The target is the nucleoid-associated protein UDIV_0810 from Ureaplasma.

Target sequence: MDIKKLMQQAQKAQEALIKNQKEFNDKEFEYDYKGYVQIKLAGSLSILDIKIKPELVDPDDTDTLTDVIRAAINEAIEKTNKERDALMNSMMPKGMFGR

Starting binder sequence: SKEEKEAVEEEIISLLLDMFENFLKSKGVDEKVAEEFLEEFRKGLEKLVKAASIEDLKEVAEFLKELRKDSKKASSHAASLFMLLQ

Predicted structure:
Amino acid sequence: MDIKKLMQQAQKAQEALIKNQKEFNDKEFEYDYKGYVQIKLAGSLSILDIKIKPELVDPDDTDTLTDVIRAAINEAIEKTNKERDALMNSMMPKGMFGR
Amino acid sequence: SKEEKEAVEEEIISLLLDMFENFLKSKGVDEKVAEEFLEEFRKGLEKLVKAASIEDLKEVAEFLKELRKDSKKASSHAASLFMLLQ
């Protein structure tokens, strides 16, 4: 195969790879943490919205609120990154990311 | 000359292997798995460069030297080339 043609083909595939990552960054994901917290997150991991059930808001116990919010955010990030990994794996040889 | 062509061949292989290694590291690929993919890539690259003219190799080398100034594009290009050689 002609090396210059292969480099051109690789550049086109590289452009698709980068485009898919940019499109993922703009995707929006919504997560519900045990009914208490709803997180809206972009694929870039920007937090777009947080909704909290009023029963969590206690001025005399702010530690519980911050603990639940922290847990909800960390779970949303973990799930979003899992989706990003699945997209990348679908574009790569089987087994590259499996370990 | 033969020596000149072989030098350009190894330059291209080294550049692309470095770029692909950076890609694998950026994706958290296990070290032993990464070594297997790098060896497979080298084998494919050796066949590719041997078949090319020295003039084409020099053009590709200049392209790769410029490309690697943008590490994300460089690593993505190397990954895409690896996929095409499969």

All structures and binding effects described here are predictions, and none has been measured.

## Candidate 1

Q: What does A52L+H77F+Q86L do to the starting binder?

A: Predicted binding is far weaker, so the start is retained. Originally, binder loop residue A52 rests on target I3, and H77 in helix 4 lies against target M7, A10 and Q11. Binder Q86 only grazes target P93. The mutant cannot be placed reliably on the target, so there are no new contacts to show which mutation is responsible.

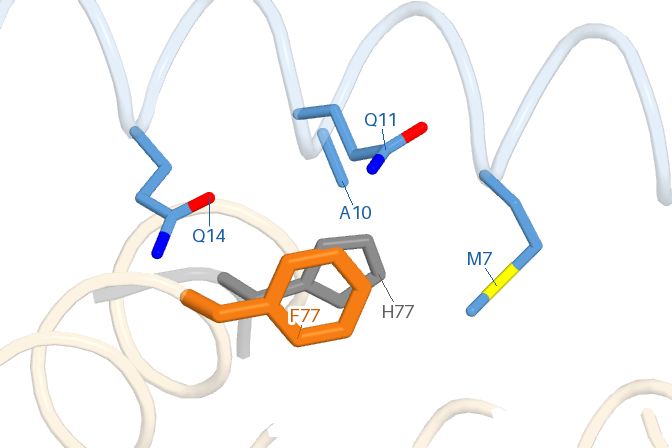
H77F beside target M7, A10, Q11 and Q14, with the old side chain gray, the new one orange and target residues blue. Throughout, dashed lines are the polar contacts of just the one model drawn; a bond that most other predictions lack is treated as absent in the text.

## Candidate 2

Q: How does the binder fare with S76N in helix 4?

A: Predicted binding is about the same, and the mutation is not kept. Serine touches target Q14 and I18, and the longer asparagine also reaches L17. Elsewhere, binder L81 and L85 lose contact with target L6, so gains and losses may cancel.

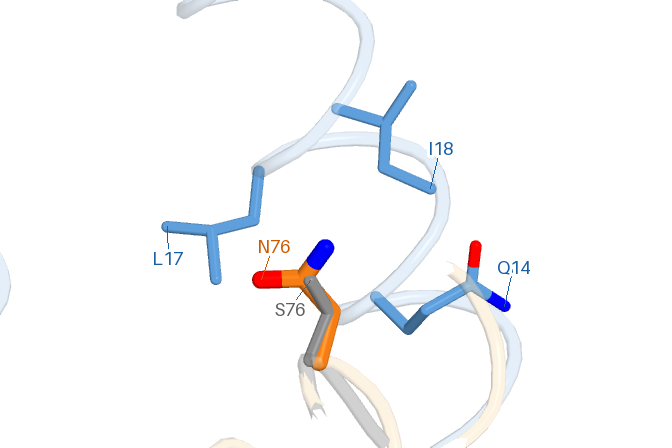
S76N with target Q14, L17 and I18.

## Candidate 3

Q: What follows from F63R+K73W, in helices 3 and 4?

A: The design is less likely to bind, by the model, and the start remains the best design so far. Tryptophan settles against target Q14 and I18, which lysine hardly reached, while position 63 stays at the fringe of target Q11. Binder S80, however, loses its hydrogen bond to the target Q14 backbone. That loss, or trading an aromatic ring for a charge at 63, may outweigh the added packing.

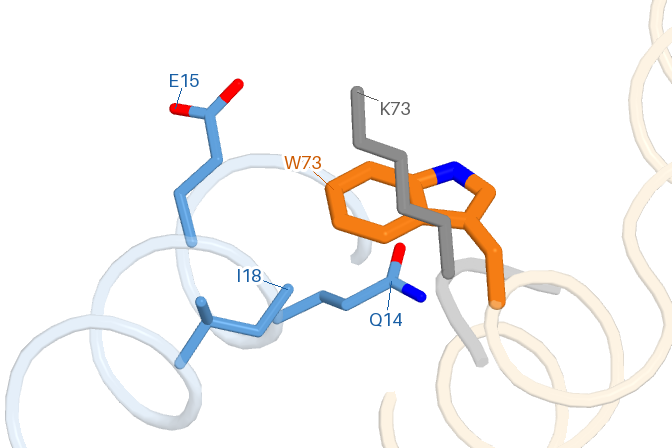
K73W with target Q14, E15 and I18.

## Candidate 4

Q: What happens when helix 4 receives H77F+A79L?

A: Predicted binding is stronger, and this becomes the best design so far. Phenylalanine covers target M7, A10 and Q11 as histidine did, but with a wholly nonpolar ring. Leucine reaches target L17 and M92, where alanine only brushed M92. Both plausibly bury more hydrophobic surface, though neither is tested alone. Since H77F also appears in candidate 1, the accompanying mutations evidently matter.

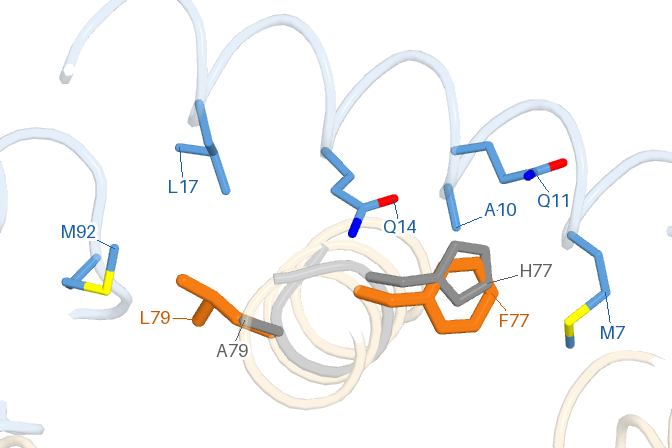
H77F+A79L with target M7, A10, Q11, Q14, L17 and M92.

## Candidate 5

Q: How does this new design respond to F37H+G44K+E59V?

A: There is little change in predicted binding, and the mutations are dropped. In helix 2, binder F37 lies against target P93, G95 and M96. Histidine keeps only M96 but hydrogen-bonds to its backbone, which may compensate. Valine at 59 gives up a salt bridge to target K4, and position 44 has no lasting target contact in either form.

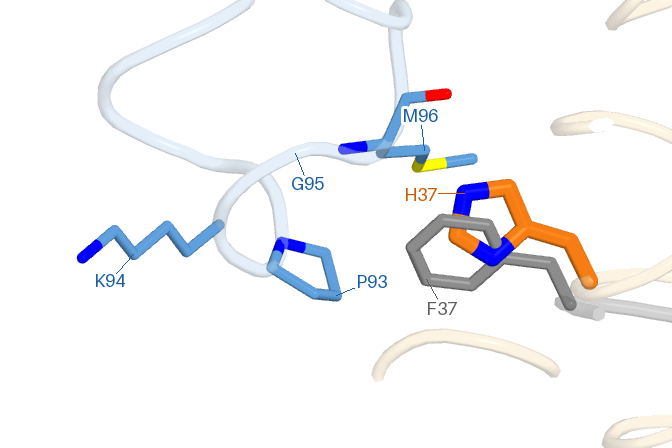
F37H with target P93, K94, G95 and M96.

## Candidate 6

Q: What is the effect of K27M+K72Y, in helices 1 and 4?

A: By the model, the design is about as likely to bind, so neither mutation is adopted. Methionine keeps the lysine's contact with target F97 and adds M88. Tyrosine reaches target I18 from a position that had no steady partner. These added contacts look chemically suitable and do not explain the flat result.

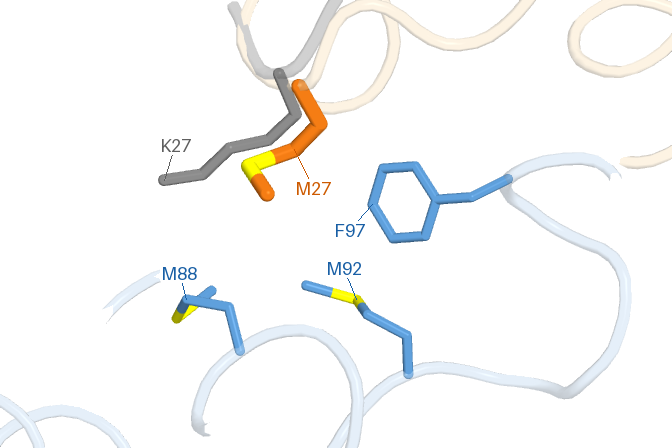
K27M with target M88, M92 and F97.

## Candidate 7

Q: Where does V60E+F82Y leave the design?

A: Predicted binding stays roughly level, and the pair is set aside. Glutamate in helix 3 still touches target I3 and M7, perhaps through its nonpolar stem, and tyrosine meets target P93 as phenylalanine did. The salt bridge from binder D56 to target K4 disappears, as does the hydrogen bond from binder S76 to target Q14, with no evident net cost.

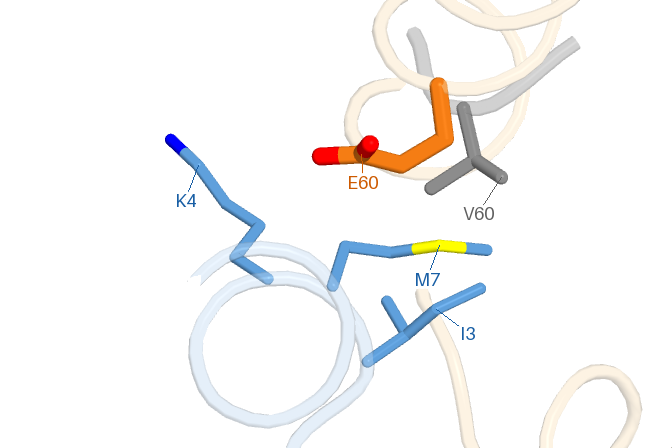
V60E with target I3, K4 and M7.

## Candidate 8

Q: What does K72Y do on its own?

A: Predicted binding is essentially unchanged, and the best design so far stands. The tyrosine ring again leans on target I18, while the other contacts hold steady. In this setting, that extra packing seems too little to matter.

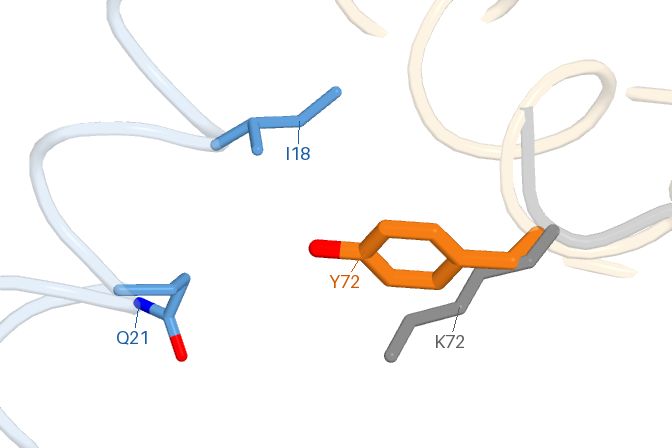
K72Y with target I18 and Q21.

## Candidate 9

Q: How does S76N behave now that the binder carries F77 and L79?

A: The model finds it about equally likely to bind, so serine stays. Asparagine replaces the serine's hydrogen bond to target Q14 with simple packing, while binder K72 gains a hydrogen bond to target Q21. This looks like an even exchange of polar contacts.

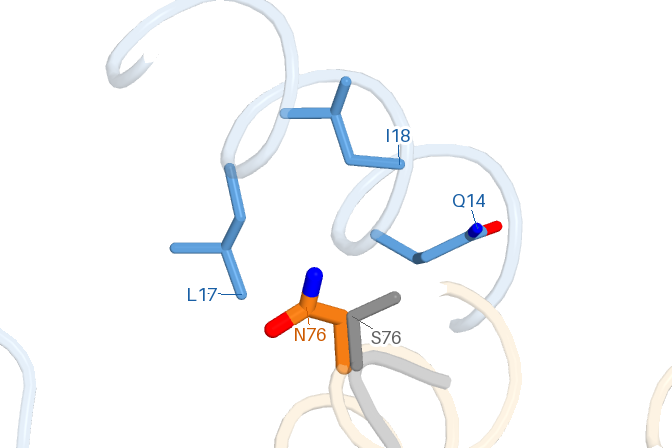
S76N with target Q14, L17 and I18.

## Candidate 10

Q: What comes of K73Y+L79M+M83W, all in helix 4?

A: Predicted binding is weaker, and none is carried forward. Tyrosine adds packing against target Q14 and I18, and tryptophan touches target P93 as the old methionine did. Position 79 keeps target M92 but loses L17. As in candidate 3, an aromatic residue at 73 coincides with loss of the hydrogen bond from binder S80 to the target Q14 backbone. Bulk may shift the helix, but no single cause is isolated.

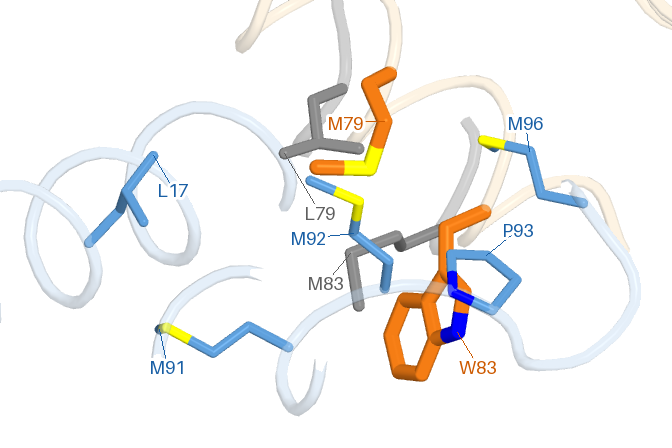
L79M+M83W with target L17, M91, M92, P93 and M96.

## Candidate 11

Q: What does K27M do by itself?

A: It makes no real difference to predicted binding and is not retained. Methionine lies against target F97 just as lysine does. The hydrocarbon part of lysine probably already supplies similar packing for that ring.

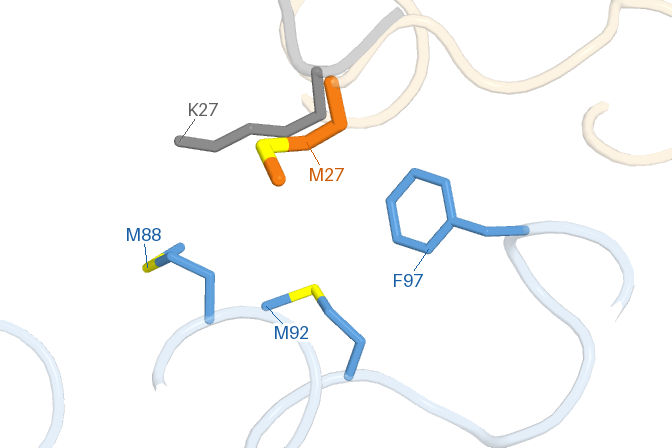
K27M with target M88, M92 and F97.

## Candidate 12

Q: What happens when D56N removes a charge from helix 3?

A: Predicted binding holds about steady, and aspartate remains. Binder D56 forms a salt bridge with target K4 but also sits near the negatively charged target D2. Neutral asparagine still touches K4 while shedding both the attraction and the repulsion, which may roughly balance.

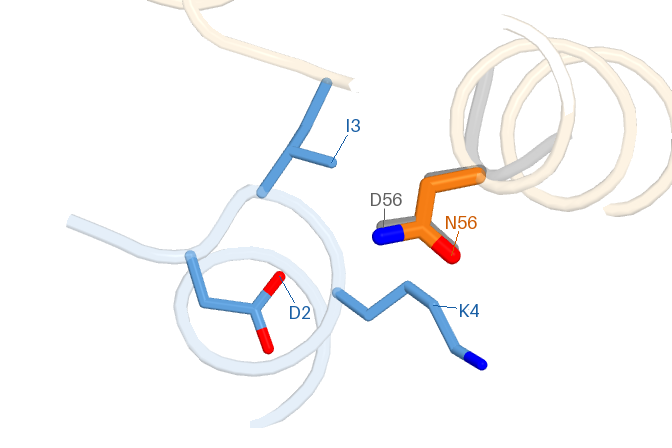
D56N with target D2, I3 and K4.

## Candidate 13

Q: How does L24I+L48T+K73N compare with the best design so far?

A: It is about as likely to bind, by the model, and is not taken up. Isoleucine at 24 draws away from target M96. The smaller threonine in helix 2 preserves contact with target I3 and L6. Position 73 keeps its hydrogen bond to target Q14, which uses the binder's backbone and so need not depend on lysine.

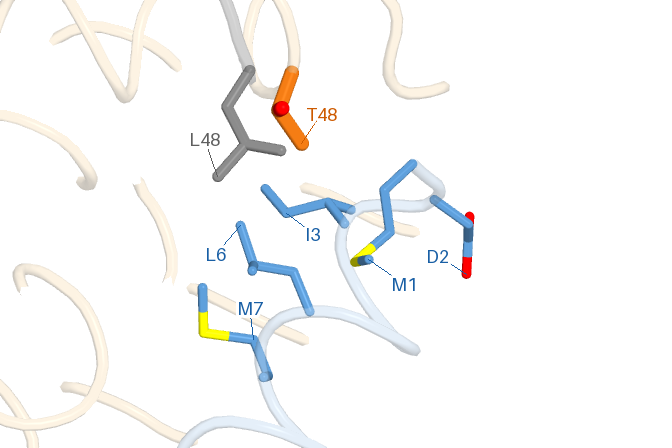
L48T with target M1, D2, I3, L6 and M7.

## Candidate 14

Q: What results from V60N+M83H, in helices 3 and 4?

A: Predicted binding is much weaker, and both are discarded. Asparagine at 60 keeps target M7 but loses I3. Histidine at 83 keeps target P93, adds M92 and hydrogen-bonds to the M91 backbone. Burying polar groups in these hydrophobic patches may cost more than the new bond repays. Still, glutamate at 60 was tolerated in candidate 7, where the target I3 contact survived, so polarity there is not a sufficient explanation.

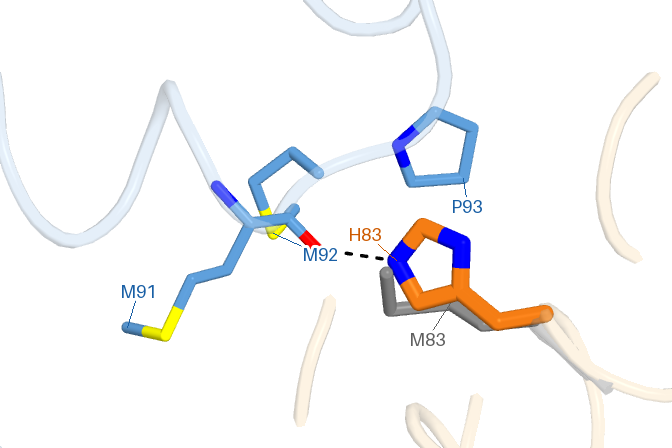
M83H with target M91, M92 and P93.

## Candidate 15

Q: What does the combination L24Q+K27M+S76N do?

A: The design is more likely to bind, by the model, and becomes the best design so far. In helix 1, glutamine maintains contact with target M96, while methionine extends from target F97 to M88 and M92. Asparagine at 76 trades a hydrogen bond with target Q14 for one with Q21 and lies along Q14, L17 and I18. K27M and S76N were each neutral alone, so the gain may come from L24Q or from the mutations acting together.

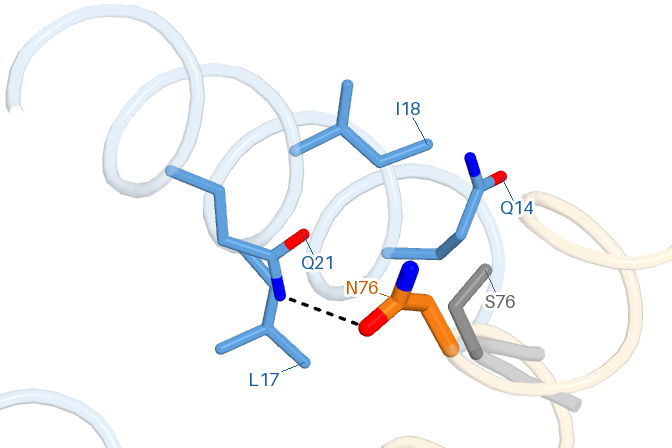
S76N with target Q14, L17, I18 and Q21.

## Candidate 16

Q: How does F20N in helix 1 affect this design?

A: The model makes it far less likely to bind, so phenylalanine stays. Its ring rests against target M96, whereas asparagine finds no stable partner. Binder M27, V29 and F37 also lose contacts with target M92, M96 and P93, respectively. This single mutation suggests that binder F20 supports a whole hydrophobic cluster around the target's C-terminal loop.

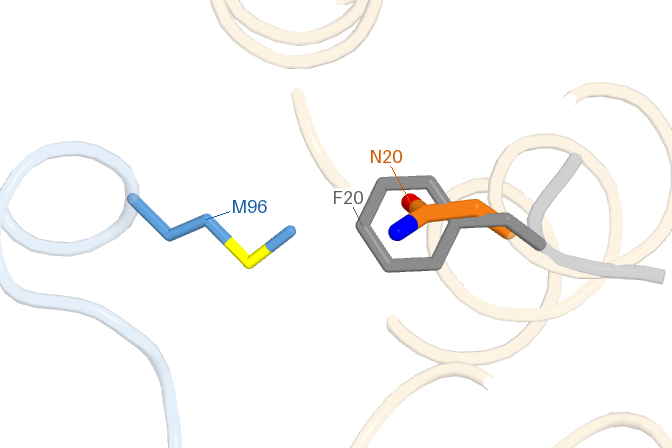
F20N with target M96.

## Candidate 17

Q: What is the outcome of F37H+L79F+F82Y?

A: Weaker binding is predicted, and the set is dropped. Binder F37 had touched target P93, G95 and M96, and binder F82 had touched P93, but neither replacement holds a steady target contact. Phenylalanine at 79 keeps target L17 and swaps P93 for M92. F37H and F82Y were tolerated in earlier combinations, so the looser hold on the loop may reflect their pairing, the bulkier residue at 79 or the changed background.

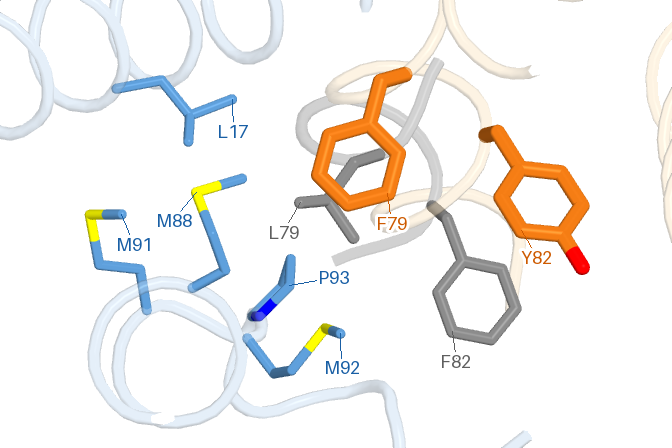
L79F+F82Y with target L17, M88, M91, M92 and P93.

## Candidate 18

Q: What does K72Y do in the binder carrying Q24, M27 and N76?

A: Predicted binding is stronger, making this the best design so far. Lysine only skimmed target Q21, but tyrosine lies against I18 and Q21 and hydrogen-bonds to the latter. Binder K73 also regains its backbone hydrogen bond to target Q14. In candidate 8, the same mutation reached only target I18 and was neutral, so the intervening mutations may have brought Q21 within its reach.

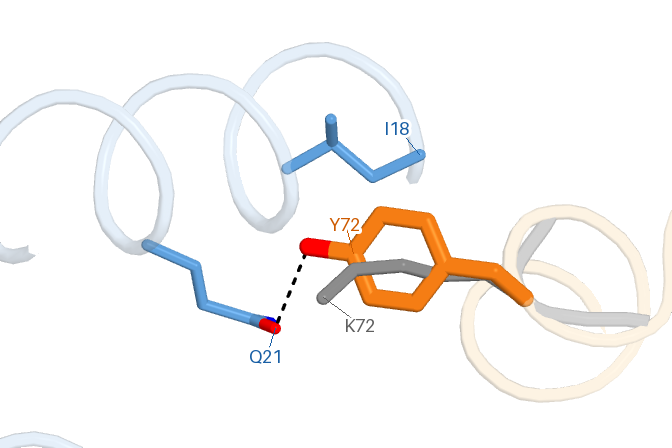
K72Y with target I18 and Q21.

## Candidate 19

Q: How does the design fare with F63L+F82Y+L85M?

A: Predicted binding is much the same, and the mutations are not kept. Leucine at 63 retains target Q11 and adds M7. Tyrosine at 82 still meets target P93, and methionine at 85 still meets target L6. These conservative replacements appear to do the same work as the originals.

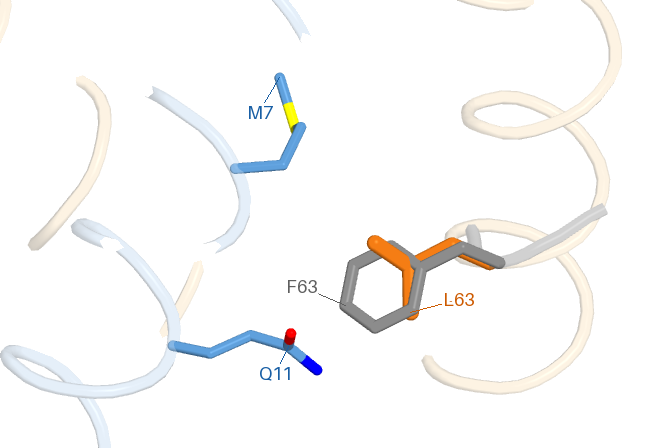
F63L with target M7 and Q11.

## The resulting design

The best design overall is candidate 18, which carries L24Q+K27M+K72Y+S76N+H77F+A79L. Its predicted binding is far stronger than that of the start, and its interface is modelled with confidence.

Final binder sequence: SKEEKEAVEEEIISLLLDMFENFQKSMGVDEKVAEEFLEEFRKGLEKLVKAASIEDLKEVAEFLKELRKDSYKASNFALSLFMLLQ

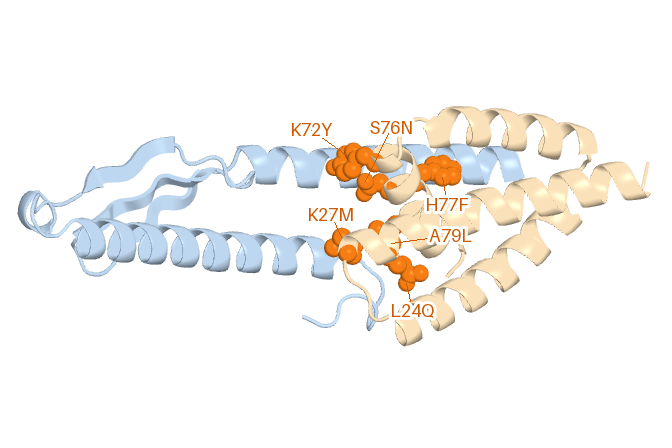
The whole final complex, with the target pale blue, the binder pale orange and side chains that differ from the start shown as orange spheres.

## What this target wants from a binder

Along the target's N-terminal helix, the predictions favor hydrophobic side chains over I3, L6, M7, A10 and L17. Binder L48, V60, F77, L79, L81, L84 and L85 supply these. Near target Q14, I18 and Q21, they favor residues that can both pack and hydrogen-bond: binder Y72 and N76 together at Q21, and the small S80 against the Q14 backbone.

Around target M88, M92, P93, M96 and F97, the predictions favor a second, mostly nonpolar surface made of binder F20, F23, M27, F37, F82 and M83, with polar Q24 accommodated alongside. F20 has the clearest individual support. By comparison, either salt bridge to target K4 can be lost with little predicted effect.

The predictions argue against a small polar residue such as asparagine at binder position 20, and against polar replacements at 60 and 83 together. They also disfavor A52L+H77F+Q86L and the tested combinations that put an aromatic residue at 73 or replace L79, although individual causes there are unresolved. Added contacts alone do not ensure stronger predicted binding, and a mutation that is neutral in one design can be worth trying again once its neighbors change.